Nanobody substitutions against a CdiI immunity protein

A phenylalanine on a strand of the target, a CdiI immunity protein domain-containing protein, offers an aromatic ring in a site that mixes hydrophobic and charged side chains. The binder facing it is a nanobody. No affinity measurements support what follows: structures and outcomes alike are computed predictions.

Target sequence: MGASIFFRRDETIEKPEDRLTSAFIHSSYWDALGDLLDAVFLPDYPQLHEIIKSEEGEYLKFYSFIELDKADFNHAVKLIRDYIAKQQNPTKWQQMANVVWEDVAKPYIIQDKRYQPD

Starting nanobody: DVQLVESGGGLVQAGGSLRLSCAASGFNYGDLLMYWGRQAPGKGREWVSDIDPSGSYIYYASSVKGRFTISRDNAKNTLYLQMNNLKPEDTALYYCVKVYLVGNGRKVVWGQGTQVTVSS

This is the structural model for those sequences.
């Protein structure tokens, strides 16, 4: 069962077919990331949650950072980073989500033109 | 805009084989995901198989693994599903789905489907 995470890689690339914007991961890691996204966004940021973890994406097995505007993109990235940094003794499930974020998502995000490092 | 047209469905006896095709046409900014789904009469939609744009990452539902093979021909913009050892429970409307880039977003397009009917 394949599962995906979508990113903007570089919007200045003229041909869309040259943009590498998706990562494919094992479904258990994708599920773990989904629970992280719920924990981070559902309490206070349901609008960000709905964009990233949309009803359509849950059905089609993808999360998407593509449609966030610049302000929302950097806000979402900061919220996830801060949440992970506050974990004291992450469970195995949380560790799986953290691995996906740090090893799969973050390299795409830091290359994104929207990204504003602190 | 992208349009998807499925073909290759039909009536087949249990144990038989069919090969489905999904032809994509129209403007394509870049693929994110393509897959096959199915919907049996009176049931919800079921994911069957997916493939990434490179063809390197292929996945199957447990109910079809070992019997179905997904493939793609990028030169023809066509997705395939080879279905072997068909069972009556495989009876469904089979449709393809494409997720692709449009500007600052992604768009999902659904084919109308092709009927597969497996008789016992």
């Amino acid at each position: 069962m394949g599962a995906s995470i979508f990113f903007r890689r570089d919007e200045t690339i003229e041909k869309p077919e040259d943009r590498l914007t998706s990562a494919f991961i094992h479904s258990s890691y994708w599920d773990a990331l989904g629970d992280l996204l719920d924990a981070v966004f559902l309490p206070d940021y349901p609008q960000l949650h709905e964009i990233i973890k949309s009803e359509e994406g849950e059905y089609l097995k993808f999360y998407s950072f593509i449609e966030l505007d610049k302000a929302d993109f950097n806000h979402a990235v900061k919220l996830i980073r801060d949440y992970i940094a506050k974990q004291q003794n992450p469970t195995k499930w949380q560790q799986m989500a953290n691995v996906v974020w740090e090893d799969v998502a973050k390299p795409y995000i830091i290359q994104d033109k929207r990204y504003q490092p602190d | 805009d992208v349009q998807l047209v499925e073909s290759g469905g039909g009536l087949v006896q249990a144990g038989g084989s069919l090969r489905l095709s999904c032809a994509a046409s129209g403007f394509n900014y870049g693929d994110l995901l393509m897959y096959w789904g199915r919907q049996a009469p009176g049931k919800g939609r079921e994911w069957v198989s997916d493939i990434d744009p490179s063809g390197s990452y292929i996945y199957y539902a447990s109910s079809v693994k070992g019997r179905f093979t997904i493939s793609r021909d990028n030169a023809k913009n066509t997705l395939y599903l080879q279905m072997n050892n068909l069972k009556p429970e495989d009876t469904a409307l089979y449709y393809c789905v494409k997720v692709y880039l449009v500007g600052n977003g992604r768009k999902v397009v659904w084919g109308q489907g092709t009927q597969v009917t497996v008789s016992s």

Residues are numbered sequentially along each chain, not by an antibody scheme. Each step makes one or more substitutions in the parent, the best design so far, and is judged against it.

Q: Were the binder to carry Asn104→Asp, how would it fare relative to the parent?

A: It is predicted to be on par. In the binder's CDR3 loop, Asn104 rests against target Arg8, and aspartate does the same. Opposite charges might attract, but no salt bridge appears, and binder Arg106 stops packing against target Glu67. The starting design remains the parent.

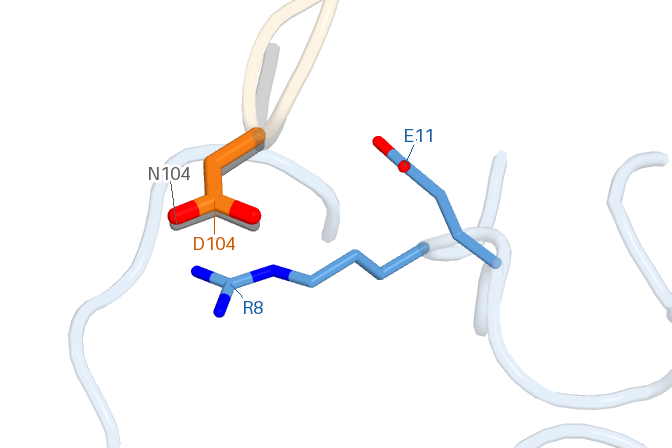
Asn104→Asp near target Arg8 and Glu11, with the old side chain gray, the new one orange and target residues blue. The close-ups each come from a single predicted structure, whose polar contacts are dashed; a bond that most other predictions lack is treated as absent in the text.

Q: What happens to binding with Arg106→Val?

A: Predicted binding improves greatly. This CDR3 arginine forms salt bridges with target Glu56 and Glu67, hydrogen-bonds to Ser54, and lies against Phe62 and Glu67. Valine gives up those side-chain bonds but keeps the packing, adds target Ile66 and makes a backbone hydrogen bond to Glu67. Elsewhere, binder Leu32 loses target Thr21. The patch around target Phe62 and Ile66 seems to suit a hydrophobic residue, while salt bridges may barely repay the cost of stripping water from their charges. Val106 is carried forward.

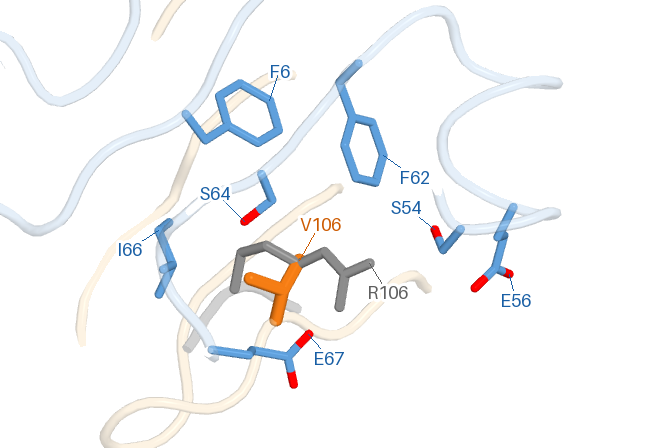
Arg106→Val among target Ser54, Glu56, Phe62, Ile66 and Glu67.

Q: Is the Leu33→Met variant an improvement over the parent?

A: Yes, a predicted improvement. In CDR1, Leu33 touches target Phe6 and Phe24, whereas methionine touches only Phe24, and binder Trp110 loses target Leu60. A flexible, unbranched side chain may fit the ring more comfortably, but the contacts do not explain the gain. Met33 joins the parent.

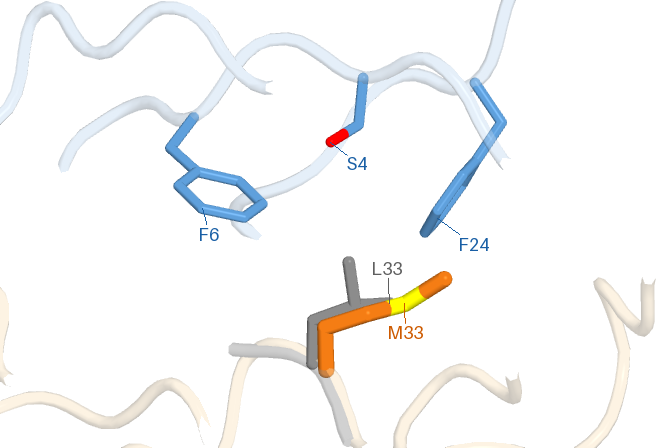
Leu33→Met beside target Ser4, Phe6 and Phe24.

Q: With Asn104→Tyr, is binding tightened or loosened?

A: Seemingly neither, as modelled. Tyrosine leans on target Arg8 just as asparagine does, and binder Val99 picks up target Phe6. The larger side chain finds no new partner of its own, and the parent keeps Asn104.

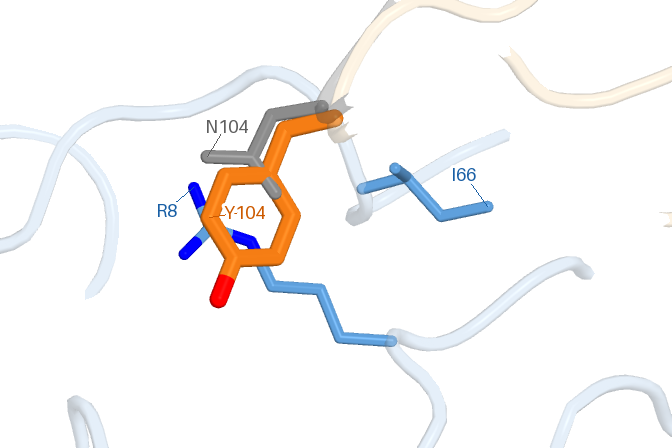
Asn104→Tyr with target Arg8 and Ile66.

Q: Can I make Asn104→Lys and Val106→Tyr together without losing binding?

A: Yes, binding is expected to hold steady. Lys104 stays against target Arg8, bringing like charges close. Tyr106 covers target Phe62, Ser64, Ile66 and Glu67 but lacks valine's backbone hydrogen bond. The binder's framework gains contacts with target Tyr59, Leu60 and Lys61, while its Val99 and Val108 lose target Phe62 and Leu60, respectively. Gains and losses may cancel, and neither substitution is kept.

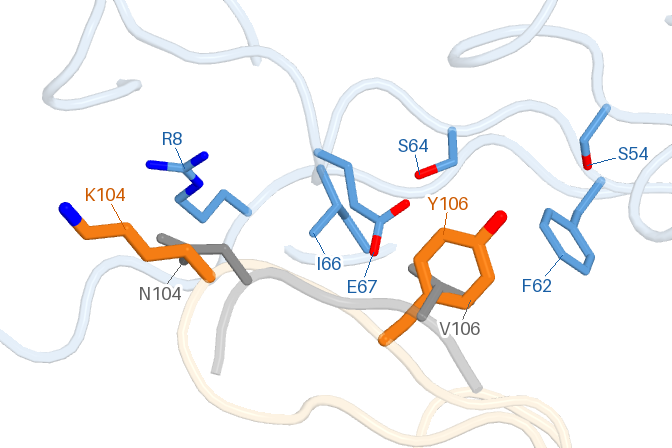
Asn104→Lys and Val106→Tyr with target Arg8, Phe62, Ser64, Ile66 and Glu67.

Q: Were the binder to carry Leu32→Ile, how would it compare with the parent?

A: It is predicted to be worse. Leu32 in CDR1 sits against target Phe6. Isoleucine keeps that contact and reaches target Leu20, while binder Val108 parts from target Leu60. Branching closer to the backbone may disturb the fit despite the added contact. Leu32 stays.

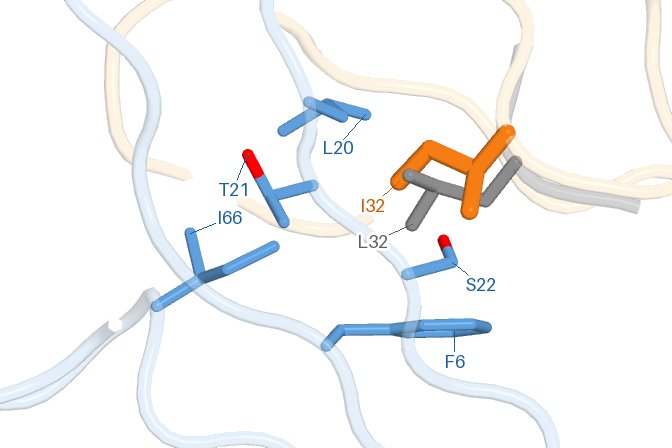
Leu32→Ile near target Phe6, Leu20, Thr21 and Ser22.

Q: What happens to binding if we go with Ser56→Asn?

A: Computed binding gets weaker. Neither residue at this CDR2 position holds a lasting contact with the target. Binder Trp47 loses target Met1, which hints at an indirect effect, but the cause is unclear. The parent keeps Ser56.

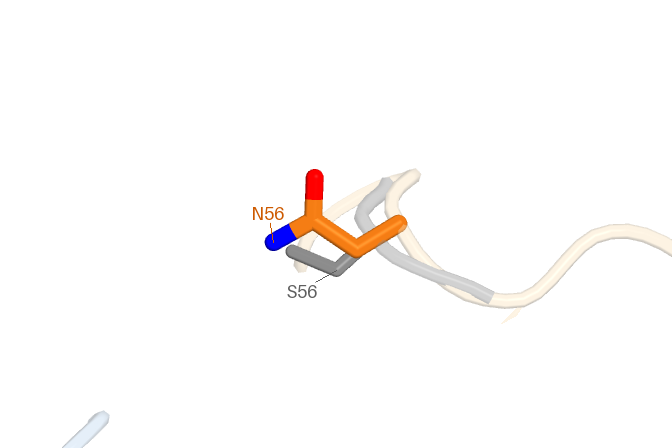
Ser56→Asn, with no target residue close enough to draw.

Q: Does the binder's Tyr59→Arg variant improve on the parent?

A: No, it is predicted to be a large setback. This CDR2 tyrosine lies over target Met1 and Gly2. Arginine keeps both, hydrogen-bonds to the Gly2 backbone and reaches target Lys61. A flat aromatic ring probably suits this spot better than a flexible, positive side chain next to a lysine. The binder retains Tyr59.

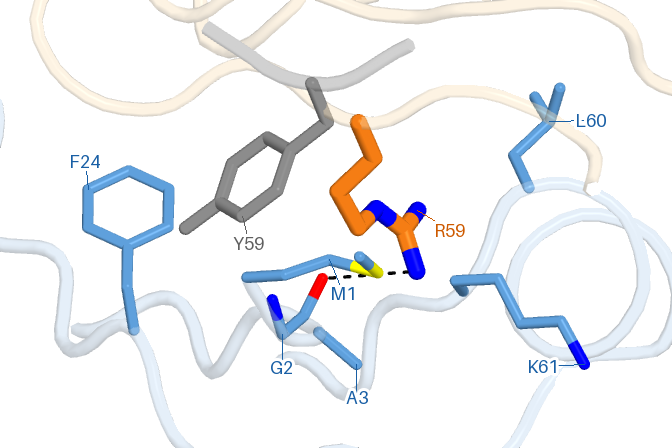
Binder Tyr59→Arg with target Met1, Gly2, Phe24 and Lys61.

Q: With Gly105→Arg and Val106→Leu, is binding tightened or loosened?

A: Neither, by the look of the prediction. Binder position 105 only grazes target Glu67 either way. Leu106 keeps target Phe62 and Glu67, including the backbone hydrogen bond, and trades Ile66 for Phe6, while binder Val108 loses target Leu60. One aliphatic residue seems able to stand in for another, at least in this pairing. The parent is unchanged.

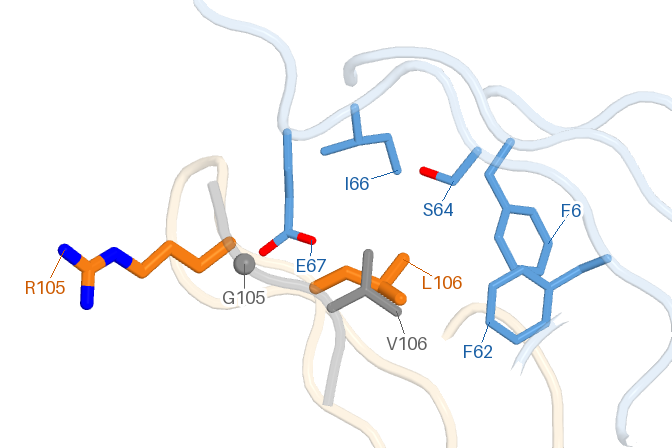
Gly105→Arg and Val106→Leu near target Phe6, Phe62, Ile66 and Glu67.

Q: Can I order Tyr35→Leu without worrying about losing binding?

A: No, predicted binding drops sharply. Tyr35 in CDR1 presses against target Met1 and Leu60 and hydrogen-bonds to the Leu60 backbone. Leucine, shorter and without a hydroxyl, only brushes Leu60, and binder Met33 comes away from target Phe24. Losing both reach and the hydrogen bond is the likely cause. Tyr35 stays.

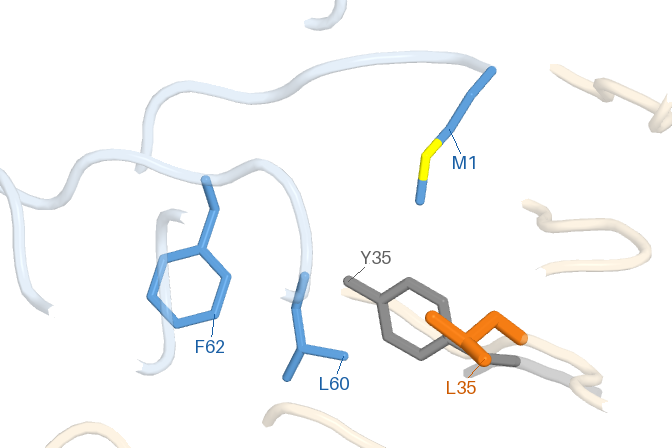
Tyr35→Leu with target Met1, Leu60 and Phe62.

Q: Were the binder to carry Tyr29→Asn and Gly105→Lys, how would it fare?

A: Better than the parent, according to the prediction. Tyr29 in CDR1 makes a backbone hydrogen bond to target Arg9, whereas asparagine has no stable target contact. Lys105, like glycine, hardly meets target Glu67. A loose attraction between lysine and glutamate is possible, but the contacts do not account for the gain, and neither substitution can be credited alone. Both are carried forward.

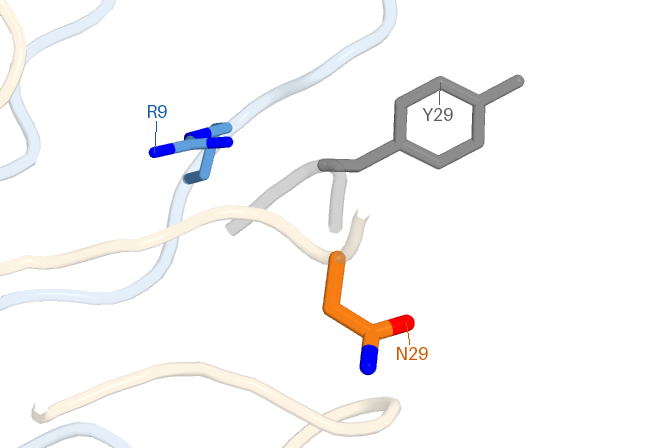
Tyr29→Asn beside target Arg9.

Q: What happens to binding with Gly30→Ile?

A: Very little; modelled binding is roughly unchanged. Gly30 in CDR1 just skims target Arg9, while isoleucine settles against Arg9 and Leu20. The extra packing brings no evident benefit, so the parent keeps glycine.

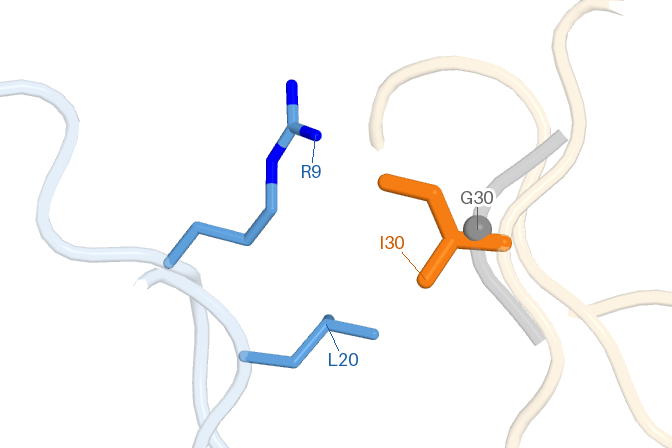
Gly30→Ile with target Arg9 and Leu20.

Q: Is the Tyr35→Phe variant an improvement over the parent?

A: No, it is predicted to be far worse. Phenylalanine still meets target Met1 and Leu60, but without the hydroxyl it cannot hydrogen-bond to the Leu60 backbone. New contacts from binder Leu101 to target Arg9 and from binder Trp110 to target Leu60 do not compensate. Because only the hydroxyl is removed, this step points strongly to the value of that bond. Tyr35 is retained.

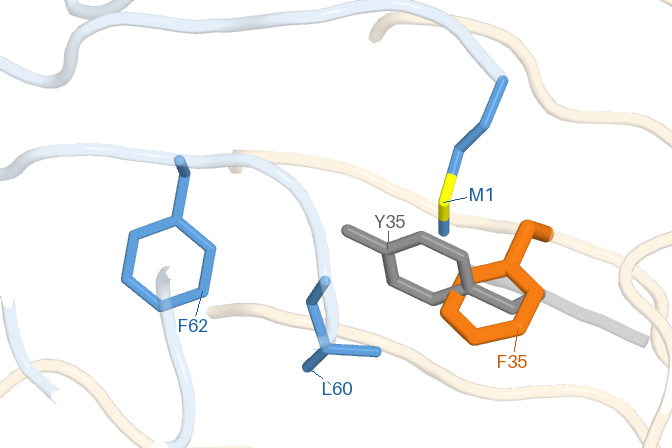
Tyr35→Phe beside target Met1, Leu60 and Phe62.

Q: With Tyr35→Val, is binding tightened or loosened?

A: Greatly loosened, as computed. Valine touches target Leu60 but loses Met1 and the hydrogen bond. Binder Met33 switches from target Phe24 to Phe6, and binder Asp50 loses its bond to the target Gly2 backbone, although framework Arg45 and Tyr95 engage target Tyr59. As with leucine and phenylalanine, the missing hydroxyl is a plausible cause. The parent stands.

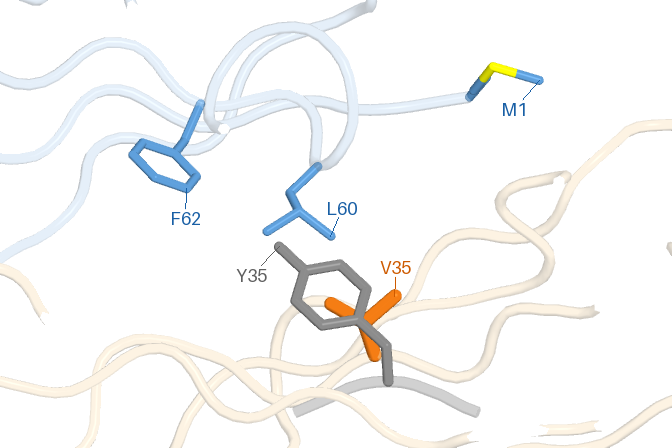
Tyr35→Val near target Met1, Leu60 and Phe62.

Q: Can I make Asp52→Leu without losing binding?

A: No, binding is expected to drop. Both side chains at this CDR2 position rest on target Phe24. In the variant, binder Leu32 also gains target Ile66, and binder Trp47 gains target Tyr59 and Leu60, so the contacts leave the decline unexplained. Aspartate may help shape the loop or suit a partly exposed position. Asp52 stays.

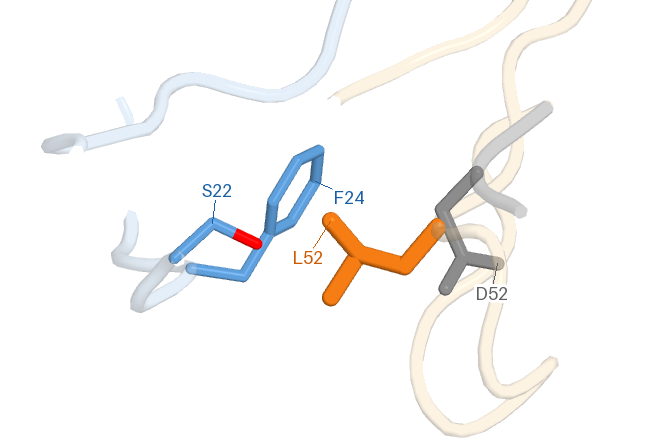
Asp52→Leu with target Ser22 and Phe24.

Q: Were the binder to carry Met33→Leu and Val106→Leu, how would it compare with the parent?

A: It is predicted to be worse. Binder position 33 touches target Phe24 either way. Leu106 again exchanges target Ile66 for Phe6 and keeps the backbone bond to Glu67, while binder Trp110 gains target Leu60. Since methionine outranks leucine in the earlier single substitution at 33, that reversal is the likelier cause, though this step cannot separate the two. Neither is kept.

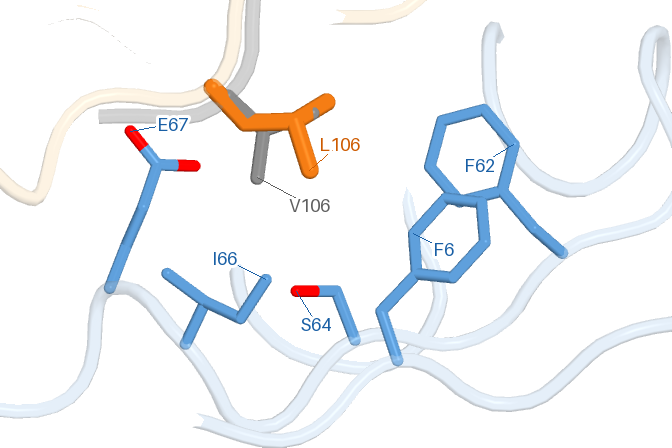
Val106→Leu among target Phe6, Phe62, Ile66 and Glu67.

Q: What happens to binding if we go with Val106→Asp?

A: Predicted binding weakens. Aspartate keeps target Ile66 and the backbone bond to Glu67, and adds a hydrogen bond to Ser64. However, it leaves target Phe62 and sets a negative charge near Glu67. Those costs probably outweigh the new bond and the contacts gained by binder Arg45 with target Tyr59 and binder Val108 with target Phe62. Val106 stays.

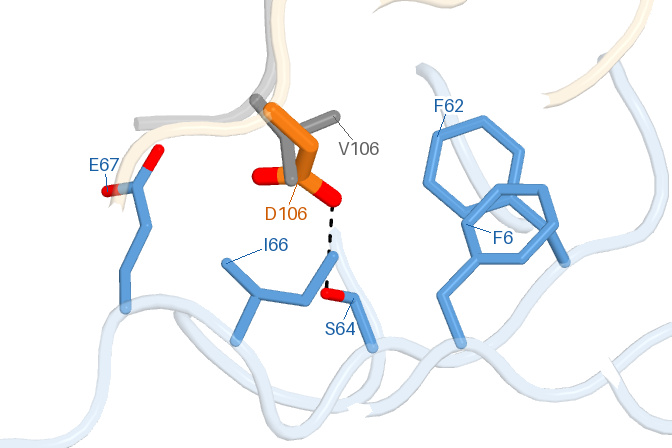
Val106→Asp with target Phe62, Ser64, Ile66 and Glu67.

The best design overall carries Tyr29→Asn, Leu33→Met, Gly105→Lys and Arg106→Val. It is predicted to bind far better than the start, and its interface is modelled with confidence.

Final nanobody: DVQLVESGGGLVQAGGSLRLSCAASGFNNGDLMMYWGRQAPGKGREWVSDIDPSGSYIYYASSVKGRFTISRDNAKNTLYLQMNNLKPEDTALYYCVKVYLVGNKVKVVWGQGTQVTVSS

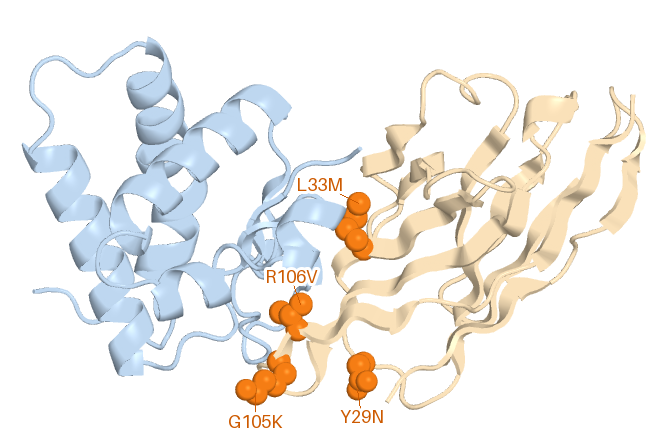
The final complex, with the target pale blue, the binder pale orange and the side chains that differ from the start as orange spheres.

The predictions favor a binder that covers the target's hydrophobic residues and hydrogen-bonds to nearby backbone. At binder position 106, facing target Phe62 and Ile66, they favor an uncharged, hydrophobic side chain: valine serves, and leucine and tyrosine each hold level in a paired substitution. Position 35 calls for tyrosine, whose hydroxyl reaches the target Leu60 backbone, and binder Tyr59 is preferred over arginine against target Met1 and Gly2. Around target Phe24, binder Met33 and Asp52 each outrank leucine, and at target Phe6, binder Leu32 outranks isoleucine.

Binder Trp47, Asp50, Tyr57, Val99, Leu101, Val108 and Trp110 complete the modelled interface, though no step varies them. Asn29 and Lys105 are favored as a pair, while positions 30 and 104 tolerate the substitutions tried. The predictions argue against a charge of either sign at 106, replacing either Tyr35 or Tyr59 as tried here, and asparagine at 56. They also caution against choosing a side chain simply because it adds contacts.